Predicted effects of side-chain replacements in a minibinder for a HEPN domain-containing protein

The target is a bacterial HEPN domain-containing protein.

Target sequence: MPHDPIRAADTRAWLDKAHMDLKAAAHELTAVPPFTADAVFHAQQAAEKALKGFLVWHDAPFRKTHDLAEVGGQCAGMDSSLEEAERAIALAREVYEAIVSRLPQEPDVT
Starting binder sequence: SKRELREIIRPVIEYLEAYASVLENSGDPRAVRVAERIRRELDRVRRILADPDLSEEELKEILRSLLRFFP

Folding the sequences together gives this model.
């Protein structure tokens, strides 16, 4: 399948954003008391962005739908247990890593 | 490939199950309704995935449908 450098760059941009969200989520759980609601939100954002990057790579167009995003976004800040937040992060990281492992690595490795 | 798509769909489903549990436990009625919609869609998707002959386009459409539950 021919390589499209614009699509590859777009995919990497989505995955970089997803990675930053995972870092934010992990950091938010180190607070005292932990910011579990913020961590769950960033885990959700990470999974979304990783999935978007994967769909871009497979030339599978997507559209944002405001109906579910409005409800989901408003509710994402609710209280959650530390255990629930940790599980959400772990599963979001699994999505991210599964996708990254199936895409070409960045060439700048020296 | 169909195998690659199925390998991505599985962890997305597992993530959405965990997210639905967070929403359900929040105590917010709007979040609980979103969790119910997520679970209904996951049940539908699991039934469809039981067919080993799904095309790549059908698998991509499953991923698109799951993406709709993200803001």
């Amino acid at each position: 399948m021919p390589h499209d450098p614009i699509r590859a760059a777009d995919t990497r941009a989505w995955l970089d954003k997803a990675h930053m969200d995972l870092k934010a989520a992990a950091h938010e759980l180190t607070a005292v008391p932990p910011f579990t609601a913020d961590a769950v939100f960033h885990a959700q954002q990470a999974a979304e962005k990783a999935l978007k990057g994967f769909l871009v790579w497979h030339d599978a167009p997507f559209r944002k739908t405001h109906d579910l995003a409005e409800v989901g976004g408003q509710c994402a800040g609710m209280d959650s247990s530390l255990e629930e937040a940790e599980r959400a992060i772990a599963l979001a990281r699994e999505v991210y890593e599964a996708i990254v492992s199936r895409l070409p690595q960045e060439p700048d490795v020296t | 490939s169909k195998r690659e798509l199925r390998e991505i769909i599985r962890p997305v489903i597992e993530y959405l199950e965990a997210y639905a549990s967070v929403l359900e436990n929040s105590g917010d009625p709007r979040a609980v309704r979103v969790a119910e919609r997520i679970r209904r869609e996951l049940d539908r998707v699991r039934r469809i995935l039981a067919d080993p002959d799904l095309s790549e386009e059908e698998l991509k459409e499953i991923l698109r449908s799951l993406l709709r539950f993200f803001p």

All structures and binding outcomes described here are computed by models, not measured, and should not be read as laboratory findings.

1. What happens when two binder positions change together, Y19->L in helix 1 and A31->Q in helix 2?
Prediction: the pair is deleterious. Y19 lies against V40 and Q44 of the target; L19 loses both and meets C75 instead. Q31 only grazes Q74 and M78, where A31 had no steady contact. Elsewhere Y15 gains A88, while N25 loses its packing on E84. A likely reason is that leucine lacks the tyrosine's aromatic ring and polar group. The running best is still the starting design.

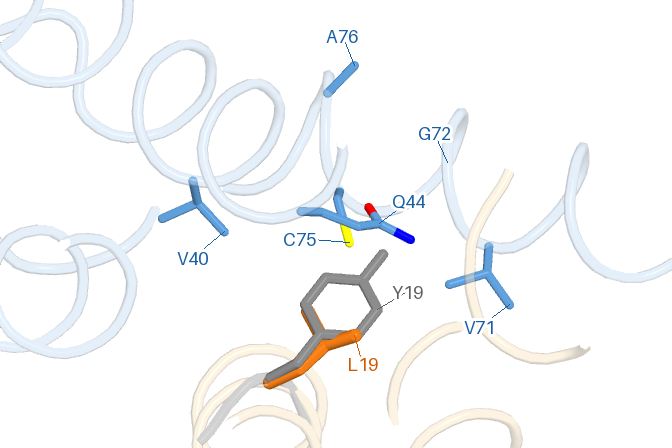
Close-up of Y19->L, with the old side chain in gray, the new one in orange and target residues V40, Q44, V71, G72, C75 and A76 in blue. Throughout, dashed lines are the polar contacts of just the one model drawn; the discussion ignores those that don't recur across predictions.

2. How does the binder respond to E7->W and L23->F in helix 1, joined with F70->L in the tail after helix 3?
Prediction: this mutant is much less likely to bind, by the model. No dependable placement on the target emerges, so the new contacts cannot be read. In the running best, E7 forms a salt bridge with the target's R102, and F70 rests on Q44, A47 and E48; L23 has no steady contact. Tryptophan has no charge to offer R102, which may contribute, but the three replacements are not separated. None is kept.

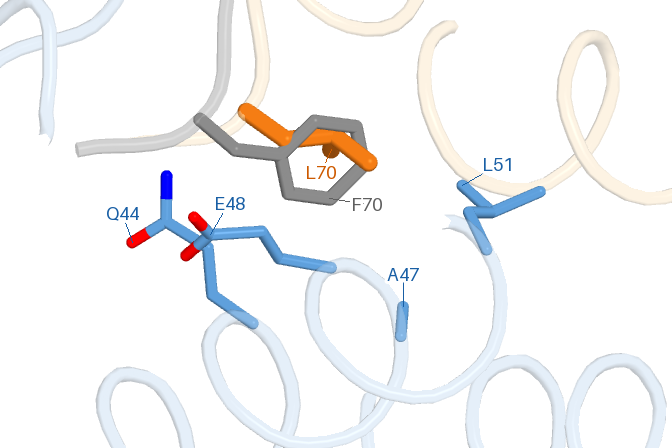
Close-up of F70->L beside target residues Q44, A47, E48 and L51.

3. What does the model make of E4->W + I8->N in helix 1 with R68->E in helix 3?
Prediction: the calculation strongly disfavors it, and the bound arrangement becomes unreliable. E4 packs on the target's F54 and R102, and I8 sits among F54, A98, I99 and R102. R68 touches the target only slightly, at L68. Asparagine is polar and so probably a poor substitute for isoleucine in a largely nonpolar setting, though the blame cannot be divided. The running best is unchanged.

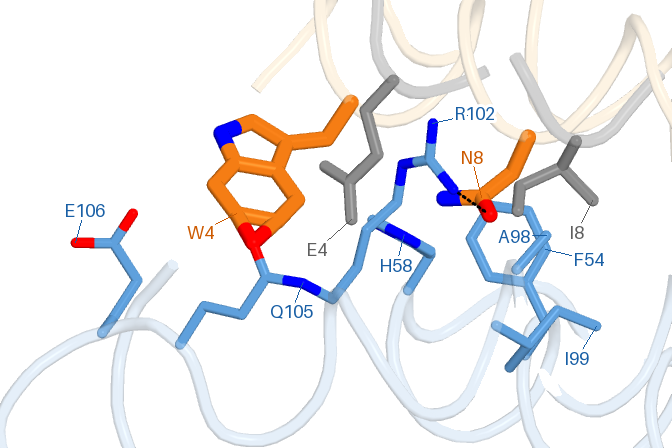
Close-up of E4->W and I8->N near target residues F54, H58, A98, I99, R102, Q105 and E106.

4. And if E7->Q in helix 1 is combined with L63->R in helix 3?
Prediction: the modelled interaction gets far weaker, with no trustworthy pose. Glutamine is polar but uncharged, so it cannot keep E7's salt bridge with R102. L63 fills a greasy patch made by the target's L51, F54 and L55, and arginine would bring a positive charge there. That mismatch is a plausible cause, but the mutant does not show which replacement matters more. Neither is carried forward.

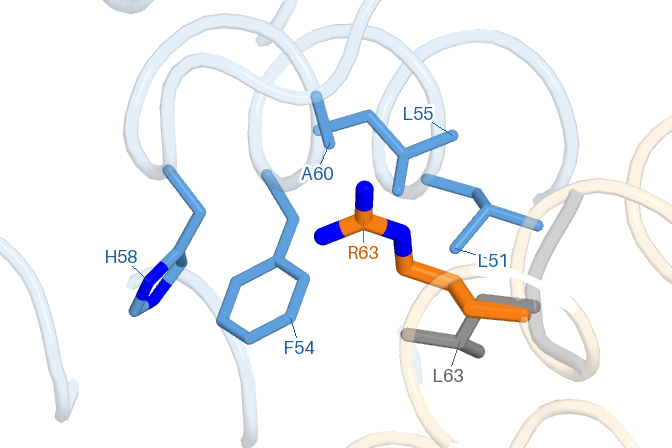
Close-up of L63->R, laid onto the earlier design's pose, with target residues L51, F54, L55, H58 and A60.

5. Can E4->V in helix 1 and K60->R in helix 3 be made together?
Prediction: together they are severely deleterious, and the binder's position is no longer confidently defined. E4 had been packing on F54 and R102 of the target; K60 had been hydrogen-bonding to the backbone of H58 and packing on A60. Arginine keeps lysine's positive charge, whereas valine removes the negative charge facing R102, so the loss at position 4 is the likelier problem, though unproven. The running best stays.

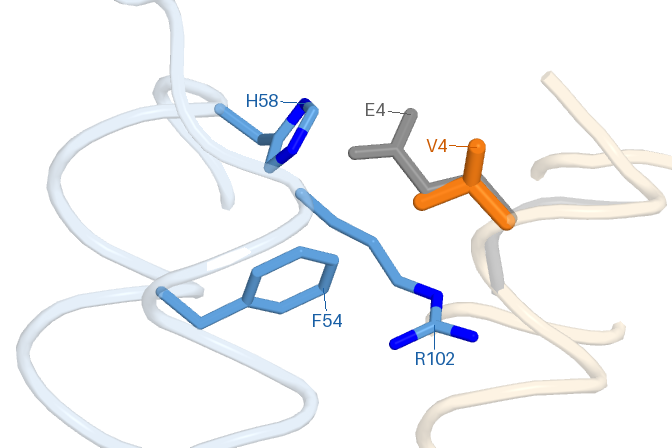
Close-up of E4->V with target residues F54, H58 and R102.

6. What follows from I8->L in helix 1, D28->W in the loop after it, and P71->M at the chain's end?
Prediction: binding is expected to be far weaker, and the complex is not confidently modelled. I8 touches F54, A98, I99 and R102; P71 packs on Q44; D28 has no steady target contact. Leucine is as nonpolar as isoleucine, so polarity does not explain the drop. The contacts leave the cause open among the three replacements, and all are dropped.

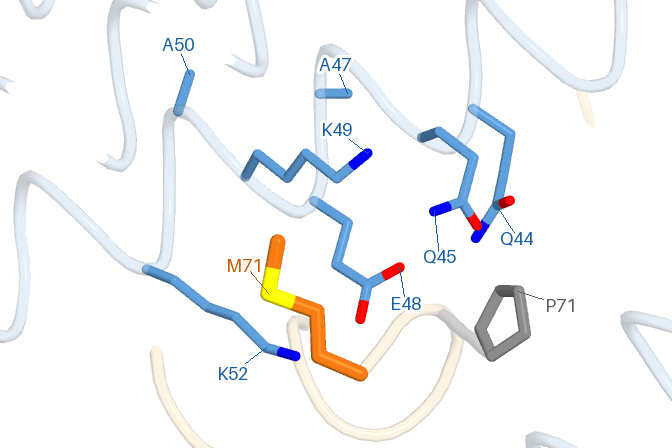
Close-up of P71->M, laid onto the earlier design's pose, with target residues Q44, Q45, A47, E48, K49, A50 and K52.

7. How does a mutant with P11->W in helix 1 and L67->F + F69->H in helix 3 fare?
Prediction: it is predicted to bind much more weakly, again without a settled pose. P11 packs on the target's E94 and V95, L67 on E48, L51, K52 and F62, and F69 on nothing steadily. Tryptophan and phenylalanine are bulkier than the residues they replace, so crowding is possible, but no single replacement can be held responsible. The running best does not move.

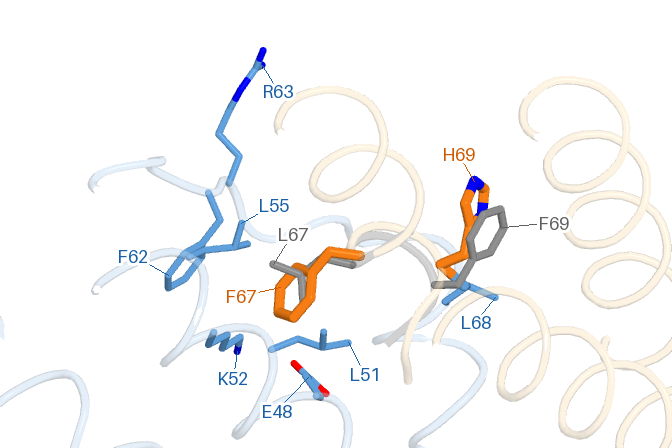
Close-up of L67->F and F69->H near target residues E48, L51, K52, L55, F62, R63 and L68.

8. Would two nonpolar side chains in helix 1, E4->L and P11->I, suit the target?
Prediction: the mutant is strongly disfavored, and its pose cannot be trusted. E4 starts out against F54 and R102, P11 against E94 and V95. Leucine could still suit F54 but offers no charge to R102, which may be the cost; the part played by I11 is unknown. Both are set aside.

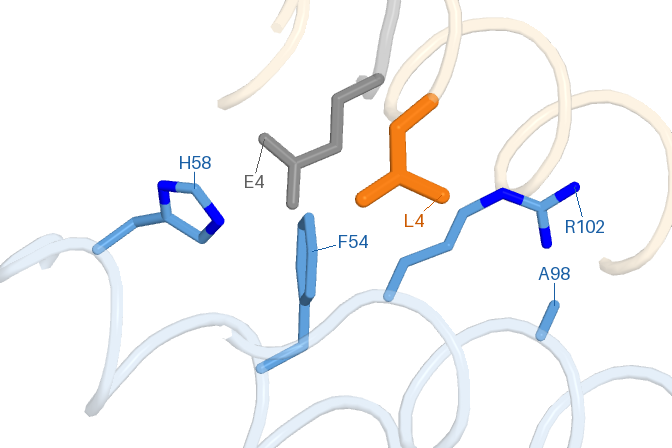
Close-up of E4->L with target residues F54, H58, A98 and R102.

9. What changes with V12->I and Y19->E, both in helix 1?
Prediction: the pair is about neutral. I12 keeps V12's packing on the target's L51 and V95. E19 gives up packing on V40 and Q44 but hydrogen-bonds to Q44, and N25 loses its packing on E84. The new polar contact may offset what is lost. With no gain, the running best remains the starting design.

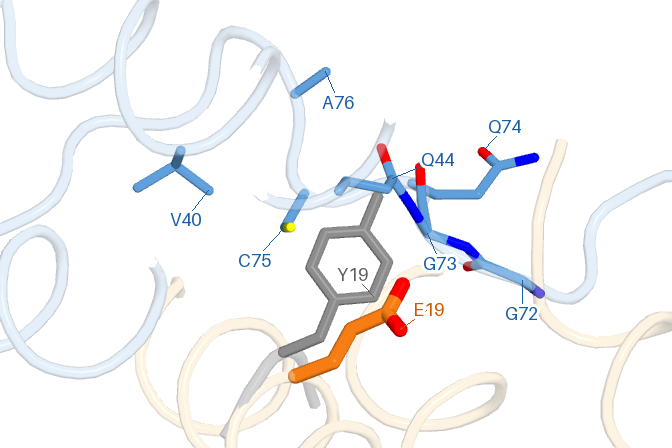
Close-up of Y19->E with target residues V40, Q44, G72, G73, Q74, C75 and A76.

10. Does trimming helix 1 with P11->A, alongside A31->Q in helix 2, alter binding?
Prediction: hardly at all; the calculation rates it level with the running best. A11 keeps V95 but loses E94, as might be expected of a smaller side chain. Q31 packs on C75, and Y19 gains a hydrogen bond to Q44. These small shifts bring no predicted advantage, so neither replacement is adopted.

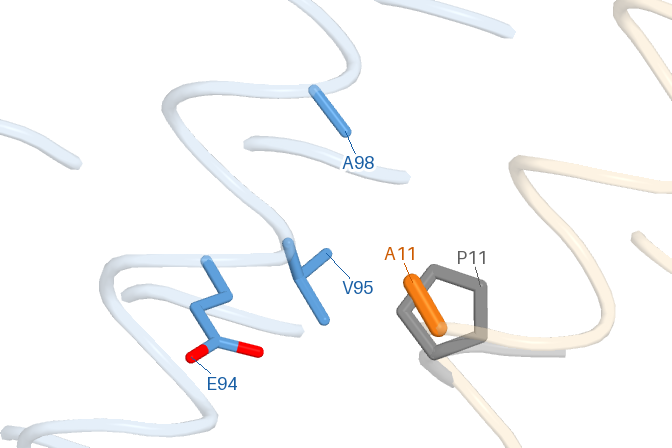
Close-up of P11->A with target residues E94, V95 and A98.

11. What do V22->I in helix 1, A31->Q in helix 2 and R64->V in helix 3 do as a set?
Prediction: the set is beneficial. V22 touches only V40, whereas I22 also reaches M78 and E84. Q31 hydrogen-bonds to the backbone of Q74 and packs on Q74 and M78. V64 trades R64's hydrogen bond to the backbone of P61 for packing on L55 and F62, while N25 loses its packing on E84. Added nonpolar contact probably helps, though the shares are unknown. All three replacements enter the new running best.

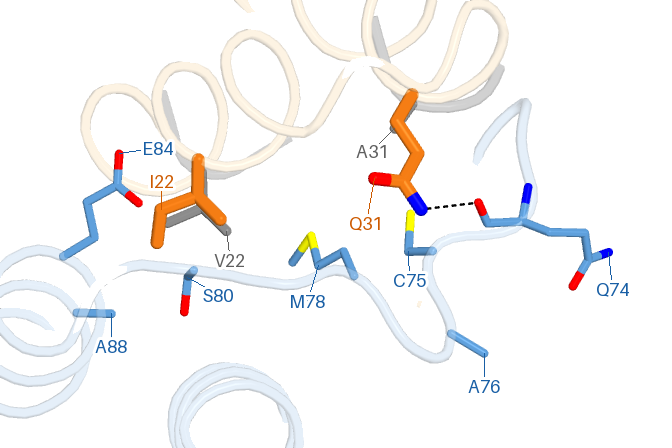
Close-up of V22->I and A31->Q with target residues Q74, C75, A76, M78, S80, E84 and A88.

12. Starting from that binder, what do E4->D and P11->A in helix 1 do?
Prediction: the modelled interaction gets stronger. E4 was packing on R102; D4 does too and adds a salt bridge. A11 keeps P11's contact with V95, while Q31 loses its hydrogen bond to the backbone of Q74. The opposite charges of D4 and R102 offer a reasonable explanation, but A11 may also contribute. Both replacements join the running best.

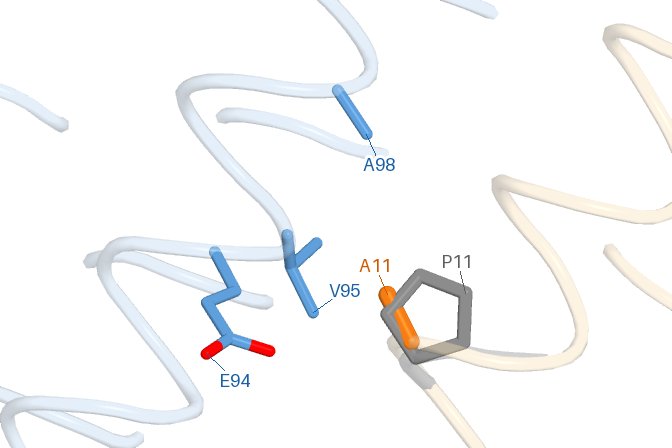
Close-up of P11->A, in the later background, with target residues E94, V95 and A98.

13. Are L5->Q and A11->M, one turn or more apart in helix 1, tolerated?
Prediction: yes, with a neutral result. Q5 still packs on F54, as L5 did, and M11 exchanges V95 for A98. Methionine is larger than alanine but also nonpolar, which may be why the swap costs little. The running best keeps L5 and A11.

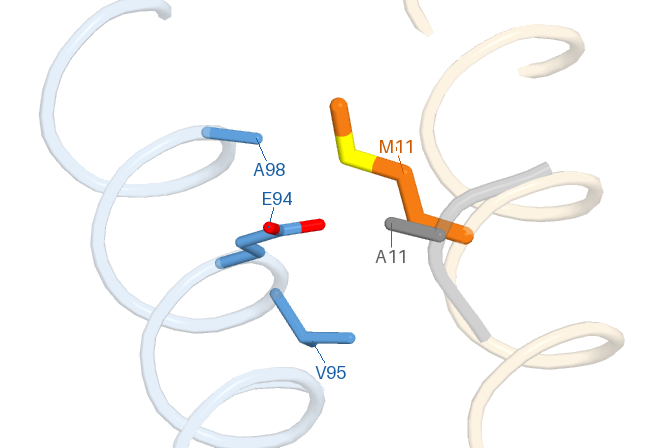
Close-up of A11->M with target residues E94, V95 and A98.

14. What if A11->L in helix 1 is paired with Q31->E in helix 2?
Prediction: no real change is expected. L11 packs on E94 rather than V95, and E31 only brushes Q74, C75 and A76, much as Q31 only brushed M78. L23 gains C75 and V34 gains V71, yet these extra contacts do not translate into a predicted benefit; the contacts do not show why. Neither replacement is retained.

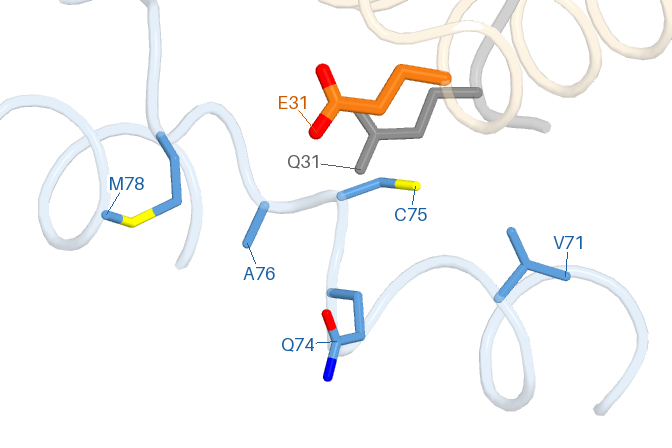
Close-up of Q31->E with target residues V71, Q74, C75, A76 and M78.

15. How do L5->H in helix 1 and K60->I in helix 3 perform together?
Prediction: this mutant is more likely to bind, by the model. H5 still packs on F54 and I60 still packs on H58, while V64 loses F62. The contact changes therefore do not account for the gain, and the pair leaves open which replacement matters. H5 and I60 both go into the running best.

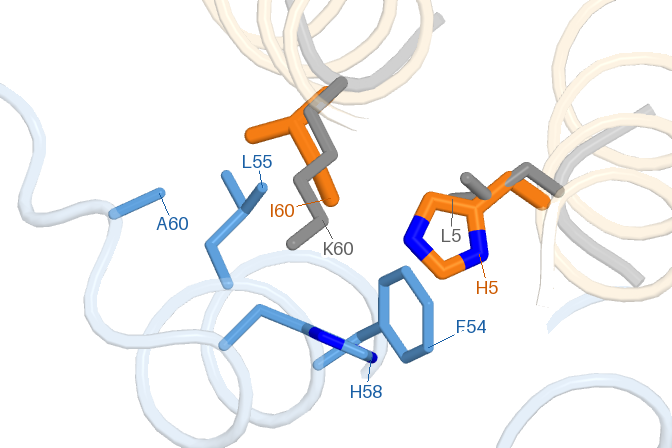
Close-up of L5->H and K60->I with target residues F54, L55, H58 and A60.

16. In this newest binder, what do Y19->L and S21->T in helix 1 change?
Prediction: the effect is neutral overall. Y19 packs on V40, Q44 and C75 and hydrogen-bonds to Q44; L19 gives all of that up for M78. T21 grazes E84 just as S21 did, and A18 loses R87. Leucine's nonpolar contact with M78 may partly compensate. The running best keeps Y19 and S21.

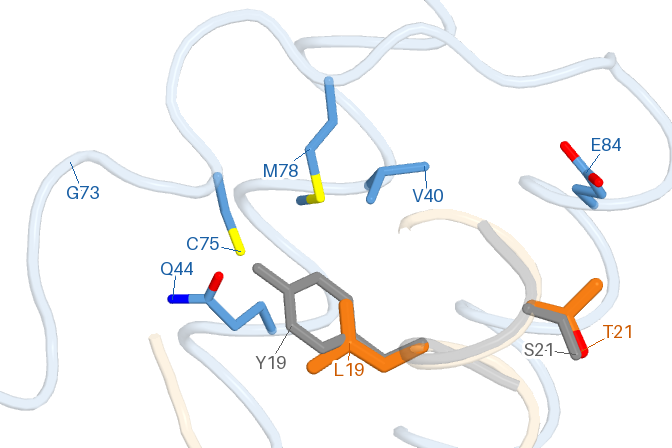
Close-up of Y19->L and S21->T with target residues V40, Q44, G73, C75, M78 and E84.

The overall best is therefore the binder from mutant 15, predicted to bind far more tightly than the starting design. It carries E4->D, L5->H, P11->A, V22->I, A31->Q, K60->I and R64->V.

Final binder sequence: SKRDHREIIRAVIEYLEAYASILENSGDPRQVRVAERIRRELDRVRRILADPDLSEEELIEILVSLLRFFP

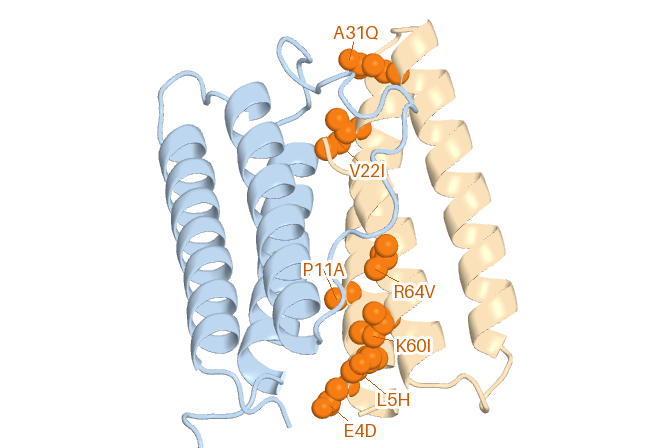
The whole final complex, with the target in pale blue, the binder in pale orange and the side chains that differ from the start as orange spheres.

What does this target want from a binder? The predictions favor an acidic residue at position 4, facing R102: aspartate appears in a gain, while tryptophan, valine and leucine each appear in a large loss, always with other replacements. Glutamate at position 7, also beside R102, is best kept. Nonpolar side chains suit positions 8, 63 and 67, which meet F54, L51 and their neighbors; isoleucine at 8 and leucine at 63 and 67 are the safe choices, since every mutant altering them fares badly.

Position 11 accepts small or flexible nonpolar residues near V95, with alanine, methionine and leucine all tolerated; tryptophan and isoleucine occur only in failed combinations. At position 12, valine or isoleucine serves. Tyrosine at 19 is a sound choice near V40 and Q44, although glutamate is neutral and leucine ranges from harmful to neutral. Isoleucine at 22, glutamine at 31 and valine at 64 arrive together in a gain, as do histidine at 5 and isoleucine at 60, so their separate merits remain uncertain. Y15, which contacts Q44, A47, L91 and A92, is never varied.

The predictions advise against removing the negative charges facing R102, placing polar or charged groups in the nonpolar patch around F54 and L51, or disturbing F70 and P71 without testing each change alone. E14 lies near the target's E94, a like-charge pairing that no mutant here explores.